The target was UmuD, a subunit of DNA polymerase V from Moraxella: MIPSNDDTDMSVLMSLAKVPAGLPAYNDGQSEEINLNDYLVGRQSDTFVVRCGGYSMLDAGIDKDDLLIIDRSVEPKHFDIVMADLGSEFTIKRLHKFKDGRLELHSENEADPHPNFSFKDGDHMMVVGVVMHVIKSFR

The starting design was an 85-residue minibinder: GSYTLRSWSLFIPTEEGNIELVVDEEDEDGEEIITLYIILFPKGKPMQLLVFQFDSDEKDSEGYKIVKALAEYLKELKRPVPVVD

This is the structural model for those sequences.
């Protein structure tokens, strides 16, 4: 049975089958999938680079194909833009922290709305790191 | 229209700080653009960024030749840049 609605906790599926998230990569006309932990093995830095693949944070100034500098050593604060591991996928979102310990991940694109995510105790979500810089090219 | 993006990176740790090189090769309908990002993480100082970009009209330039040679080398290392939605 596969959970499929708001009353069904996606973390229940992830808890039962723990599937490592994969990351696509741009490669010579062929799609590759990268395991993040394998990608980070051997680096002497908590900082790494990813490519933004979507438009969910457009109103925050992040466009598809922008380069993002992620820092794993920074403690995430309310309103940081973060890279988060949702169990089945990674995402770039605005982090909202509430006094009761709940976390939310918010998209920021009014012209083309994207999902927000809410998490409660026991849900699988990990902040991988904080987005420190966005690098844009206009040519 | 046809669009492709190929991207490779190289991480270079140094005693003075870390360096990330990113090379993007883009092709849009036969119009090629190659971009080198040099991202410097000097110890105790803010990140610094240098960007060198060349289009199809600049294929004879020394800068293009250097960046293209780097791109070919990085392809052999198989270090693509990950994508996150």
């Amino acid at each position: 049975m596969i959970p499929s609605n708001d009353d069904t906790d996606m973390s229940v599926l992830m808890s039962l089958a723990k599937v490592p998230a994969g990351l696509p990569a741009y490669n010579d006309g062929q799609s590759e999938e990268i395991n993040l932990n394998d990608y980070l093995v051997g680096r002497q830095s908590d900082t790494f680079v990813v490519r933004c693949g979507g438009y969910s944070m457009l109103d925050a100034g992040i466009d598809k194909d922008d380069l993002l500098i992620i820092d794993r050593s920074v403690e995430p604060k309310h309103f940081d833009i973060v890279m988060a591991d949702l169990g089945s996928e990674f995402t770039i979102k605005r982090l909202h922290k509430f006094k009761d310990g709940r976390l939310e991940l918010h998209s920021e694109n009014e012209a083309d709305p994207h999902p927000n995510f809410s998490f409660k105790d026991g849900d699988h979500m990990m902040v991988v790191g904080v987005v420190m810089h966005v690098i844009k090219s206009f040519r | 229209g046809s669009y492709t993006l190929r991207s490779w990176s190289l991480f270079i740790p140094t005693e003075e700080g870390n360096i990330e090189l990113v090379v993007d090769e883009e092709d849009e309908d036969g119009e090629e653009i190659i971009t080198l990002y040099i991202i410097l993480f000097p110890k105790g100082k803010p990140m610094q960024l240098l960007v060198f970009q060349f289009d199809s009209d600049e294929k004879d330039s020394e800068g293009y030749k250097i960046v293209k040679a780097l791109a070919e080398y990085l392809k052999e290392l198989k270090r693509p840049v990950p994508v996150v939605d």

The site lay largely on the target's strands, where V49, L67, I69 and I135 offered a hydrophobic surface to the binder's own strands. Target R43 and R51 formed salt bridges with binder E20 and D24, while the binder's C-terminal tail ran alongside target residues 50 to 53. All structures and binding effects described here were computed from models, not measured. Substitutions were made in the binder, and each design was compared with the best one so far, called the template.

## Design 1: Q53M and P82T

Q53M with P82T was predicted to bind far more weakly than the starting design. No reliable complex could be modelled. Binder Q53, in strand 4, had rested against target R139. In the tail, P82 had nestled among target L23, I34, Y39 and V50 and made a backbone hydrogen bond with R51. Threonine is more polar and lacks proline's rigid ring, so it may have loosened this segment, although Q53M could also have contributed.

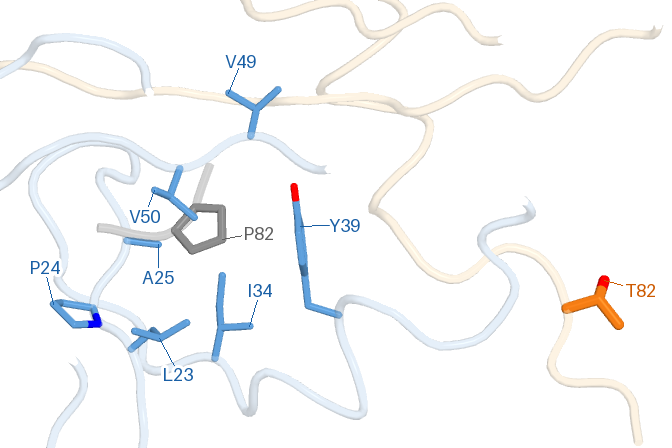
P82T overlaid on the template's pose near target L23, I34, Y39 and V50, with the old side chain gray, the new one orange and target residues blue. Dashes in these pictures mark polar contacts in a single prediction; a bond that most other predictions lack is treated as absent in the text.

## Design 2: L49D and D55N

Together, L49D and D55N were predicted to impair binding severely. Binder L49, in strand 4, had lain against target I135, whereas loop residue D55 had no steady contact. The model gave no dependable pose, plausibly because a carboxylate is costly to bury against a hydrocarbon side chain.

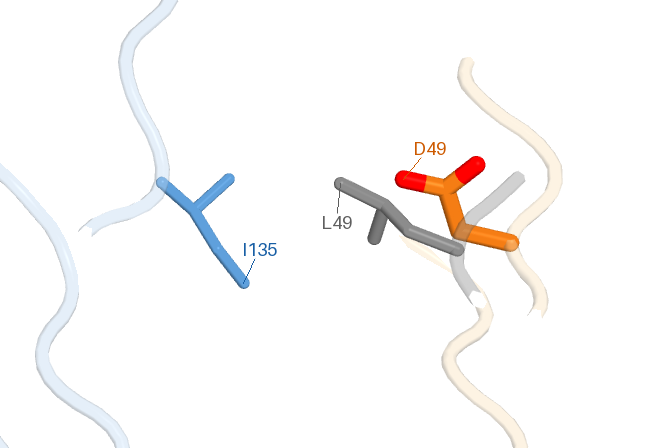
L49D overlaid on the template's pose beside target I135.

## Design 3: Y3F, N18Y, M47L and P82W

The combination of Y3F, N18Y, M47L and P82W was predicted to bind much worse. Binder Y3 and N18 had only grazed target D65 and S45, respectively, and M47 had touched target H133. Tryptophan may have been too bulky for the space that held P82, but with four changes and no trustworthy pose, the cause remained open.

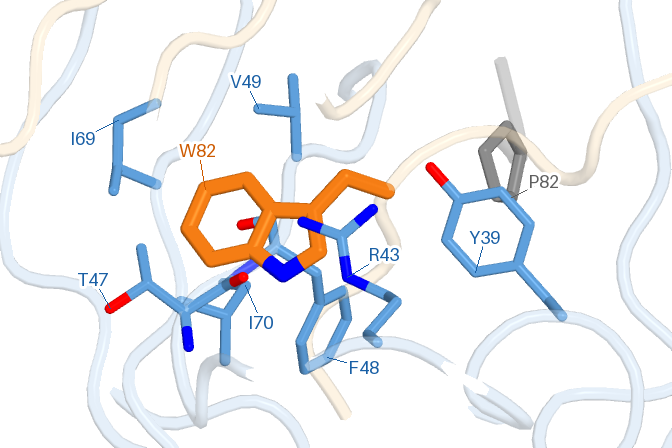
P82W overlaid on the template's pose near target Y39, R43, V49 and I69.

## Design 4: R6H and P82A

R6H and P82A were predicted to weaken binding greatly. The binder could not be placed with confidence. Its R6, in strand 1, had reached target N27 and D28, and histidine is shorter and mostly uncharged. Alanine at 82 was unlikely to crowd anything, suggesting that any harm there came from losing proline's shape or rigidity.

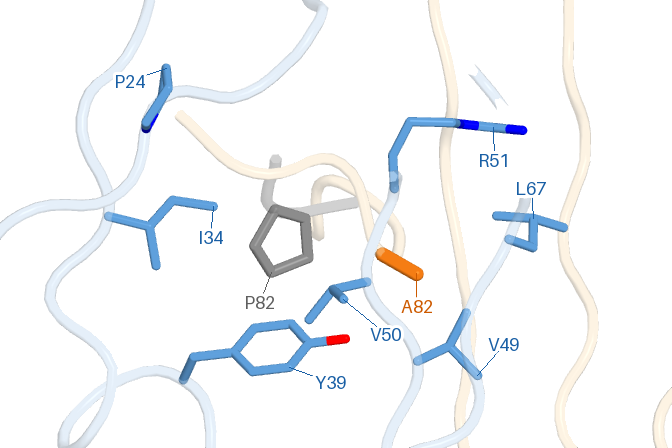
P82A overlaid on the template's pose near target I34, Y39, V50 and R51.

## Design 5: L5K, M47Q and P80N

With L5K, M47Q and P80N, the binder was predicted to bind far more weakly. All three replaced nonpolar side chains at the interface: L5 had met target Y26, R51 and D65, M47 had met H133, and P80 had met A25. Losing this nonpolar contact might explain why no convincing complex emerged. The starting design remained the template.

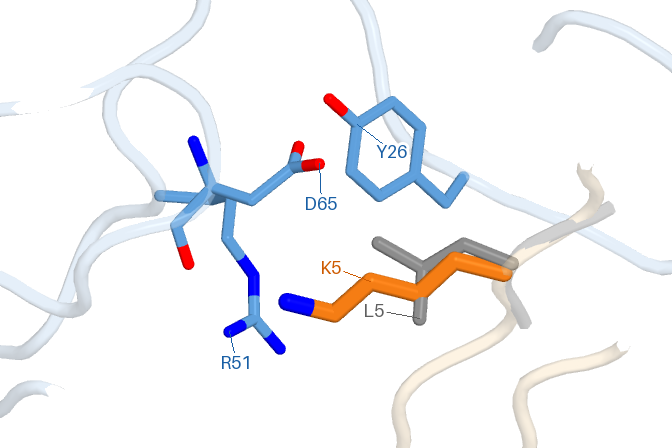
L5K overlaid on the template's pose beside target Y26, R51 and D65.

## Design 6: F11N and K78R

F11N and K78R were predicted to improve binding. In strand 1, binder F11 had touched target R43 and S45, and the smaller asparagine kept only R43. Loop residue K78 had lacked a steady partner, but arginine formed a salt bridge with target E32. Binder S9 also gained a hydrogen bond to target Y39, and N18 settled against S45.

These polar contacts apparently outweighed the loss of P82's contact with target V50 and the approach of binder R79 to the like-charged target R43. Both substitutions entered the template.

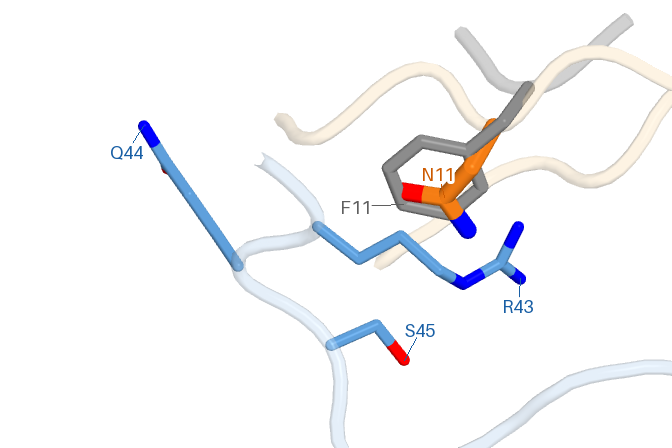
F11N beside target R43, Q44 and S45.

## Design 7: N18D, Q48E and L77N

Adding N18D, Q48E and L77N was predicted to strengthen binding further. Binder N18, in strand 2, had hydrogen-bonded to target S45. Aspartate bonded to the backbone of both Q44 and S45 and made a further hydrogen bond to Q44, consistent with a carboxylate's ability to accept bonds from backbone NH groups.

Positions 48 and 77 had no steady target contact before or after, making N18D the likeliest contributor, though binder R79 also no longer lay near target R43. All three were carried forward.

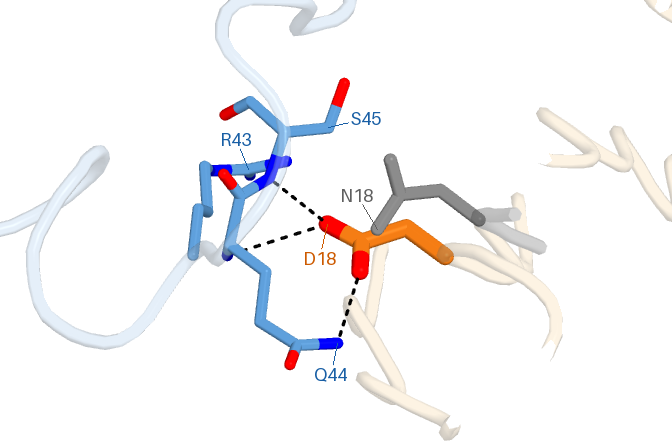
N18D beside target R43, Q44 and S45.

## Design 8: D18N and P80Q

The pair D18N and P80Q was predicted to bind worse. Restoring asparagine removed the hydrogen bonds to target Q44 and S45, leaving simple contact with S45. Binder P80 had sat against target A25 and I34, whereas glutamine only brushed these and their neighbors. Binder Y37 also lost target L67, and P82 lost I34. New backbone hydrogen bonds between binder D85 and target T91 and I92 evidently did not compensate, and the template kept D18 and P80.

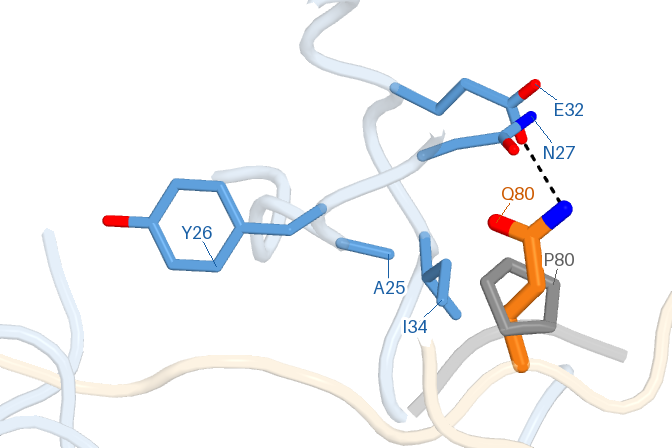
P80Q near target A25, N27, E32 and I34.

## Design 9: Y37L, S56E, R79K and D85L

Y37L, S56E, R79K and D85L together were predicted to bind more tightly. In strand 3, binder Y37 had contacted target L67 and I135 and hydrogen-bonded to S137, while leucine retained only I135. The terminal L85 touched target G53, as aspartate had, and positions 56 and 79 remained without steady partners. These contacts did not explain the gain. All four substitutions joined the template.

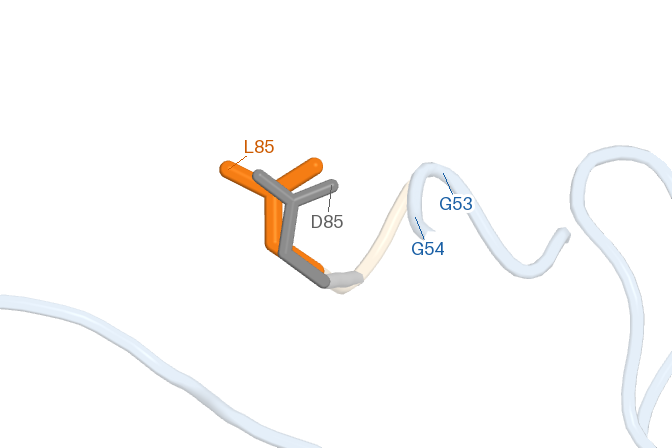
D85L beside target G53 and G54.

## Design 10: N11R, L37N, M47L and R78Y

A large loss of binding was predicted for N11R, L37N, M47L and R78Y. No reliable pose was found, and each change had a plausible cost. N11R put a positive charge beside target R43, L37N made the partner of target I135 polar, and R78Y removed the charge that paired with target E32. M47L shortened a side chain that had reached target I69 and H133.

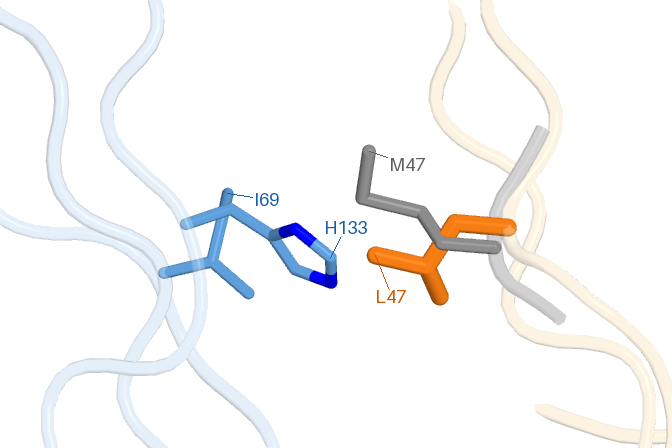
M47L overlaid on the template's pose beside target I69 and H133.

## Design 11: S7E, S9W, D18Q and P82V

S7E, S9W, D18Q and P82V were predicted to impair binding greatly. The model could not settle on a complex. The binder's small serines had hydrogen-bonded to target R51 and Y39, respectively, and D18 to the Q44 and S45 backbone, so longer side chains probably disturbed that geometry. Valine kept position 82 hydrophobic but lacked the ring.

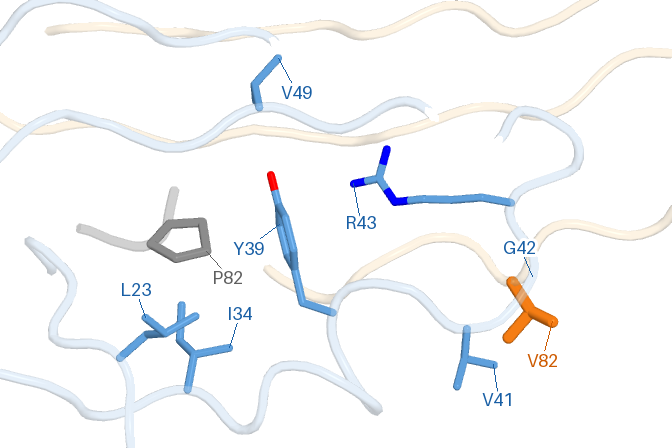
P82V overlaid on the template's pose near target L23, I34, Y39 and V49.

## Design 12: P13Q, L37W, Q53F and V83I

The design carrying P13Q, L37W, Q53F and V83I was predicted to bind much more weakly. Binder P13 had touched target Q44, L37 had touched I135, and Q53 had skimmed S137 and R139. V83 had lain against target P24 and Y26, with a backbone hydrogen bond to P24. Every replacement was larger, so crowding was possible, but no dependable pose was available to show it.

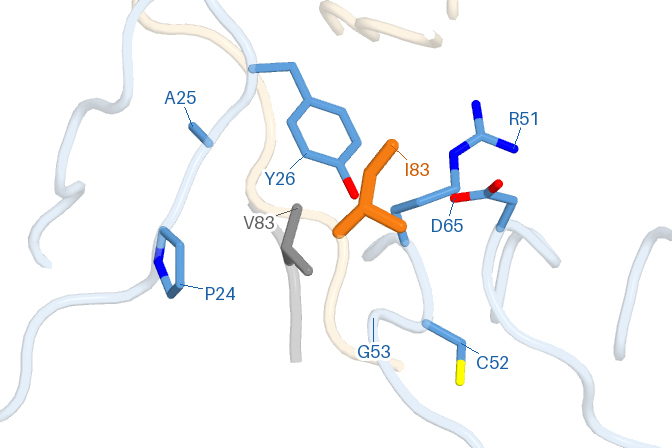
V83I overlaid on the template's pose near target P24, Y26 and R51.

## Design 13: N11Q and V84F

N11Q with V84F was predicted to weaken binding sharply. Binder V84 had fitted among target V50, M83, F90, T91 and I92 while its backbone bonded to R51 and G53. Phenylalanine may have overfilled this pocket and displaced the tail, which would account for the lack of a credible pose. The lengthening of N11 beside target R43 could not be excluded as a cause.

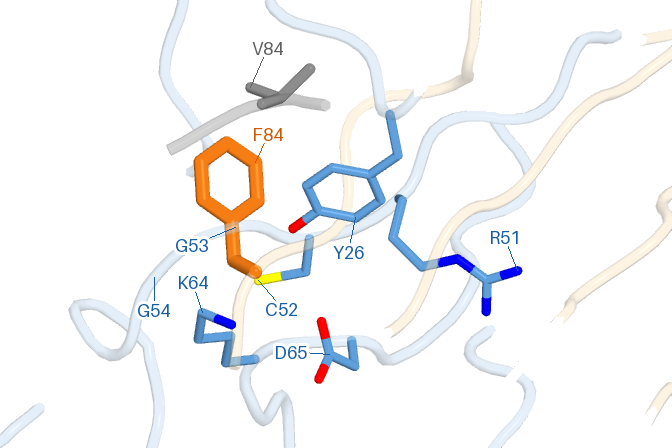
V84F overlaid on the template's pose near target Y26, R51, C52 and G53.

## Design 14: E20N, I39N, Q53R and P82Q

Far worse binding was predicted for E20N, I39N, Q53R and P82Q. The binder's placement was uncertain. E20N removed the charge paired with target R43, and Q53R brought a positive charge near target R139. I39N and P82Q put amides into hydrophobic surroundings, near target L67 and I69 in the first case and L23 and I34 in the second. Any of these could have contributed.

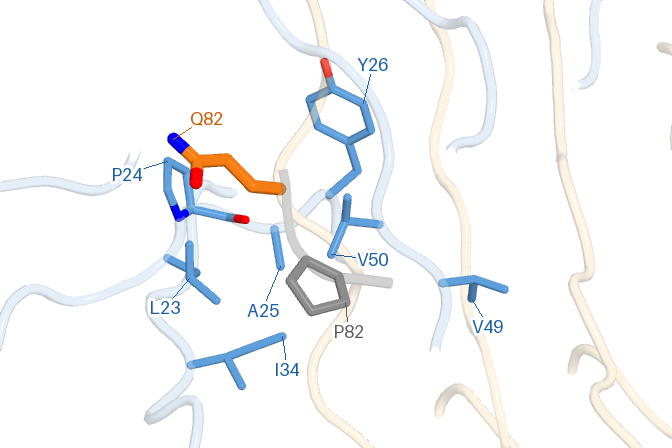
P82Q overlaid on the template's pose near target L23, P24, I34 and V50.

## Design 15: N11H and Q53M

N11H and Q53M were predicted to bind far worse. Locally, both gained contact: histidine hydrogen-bonded to target R43 and reached S45, and methionine lay more fully against target R139. However, the binder shifted. Its D18 lost both its hold on the target Q44 backbone and its packing against that residue, and V83 lost target Y26. The local gains seemed to come at the expense of the overall fit.

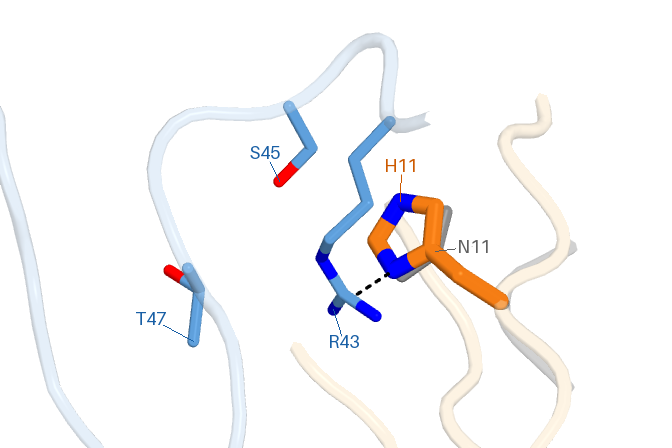
N11H near target R43, S45 and T47, with the template binder overlaid on the new pose.

## Design 16: E20A and V22K

E20A and V22K were predicted to impair binding severely. In strand 2, binder E20 had paired with target R43 and rested on V49, while V22 had covered L67. Removing a salt bridge and placing a charge over a hydrophobic surface could each explain why no reliable complex was modelled.

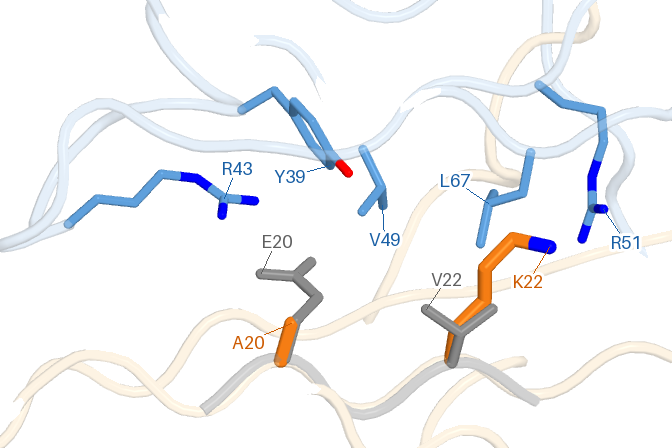
E20A and V22K overlaid on the template's pose near target R43, V49, R51 and L67.

## The resulting binder

Design 9 was the best overall and was predicted to bind far more tightly than the starting design, with a confidently modelled interface. It carried F11N, N18D, Y37L, Q48E, S56E, L77N, K78R, R79K and D85L.

Its sequence was: GSYTLRSWSLNIPTEEGDIELVVDEEDEDGEEIITLLIILFPKGKPMELLVFQFDEDEKDSEGYKIVKALAEYLKENRKPVPVVL

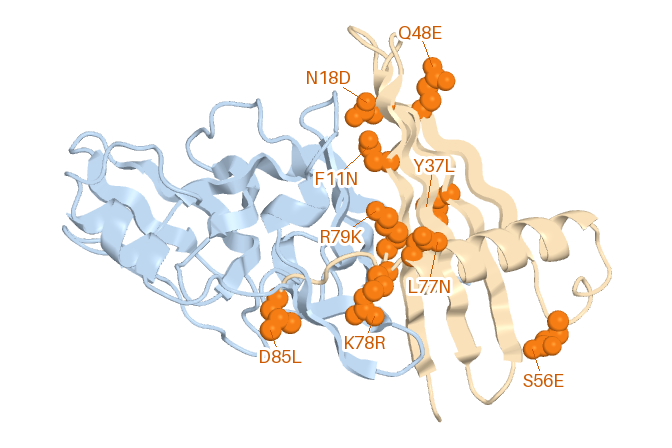
The final complex, with the target pale blue, the binder pale orange and side chains that differ from the start shown as orange spheres.

## What the target wants from a binder

Because substitutions always came in groups, preferences at single positions were inferences. The predictions favored keeping the binder's P80 to V84 tail, where compact nonpolar side chains accompanied backbone hydrogen bonds to target P24, R51 and G53. Every design that replaced P82 was predicted to bind far worse, as were those that enlarged V83 or V84. Nonpolar binder residues V22, L37, F41, M47 and L49 covered target L67, I69 and I135, although F41 was never varied.

Around this core, the predictions favored complementary polar groups on the binder: D18 for the target's Q44 and S45 backbone, E20 for R43, R78 for E32, small serines at 7 and 9 for R51 and Y39, and the untested D24 for R51. Asparagine fared best at position 11. They disfavored charges or amides on the hydrophobic patch, positive charges beside the target's arginines, and extra bulk in the tail's snug positions.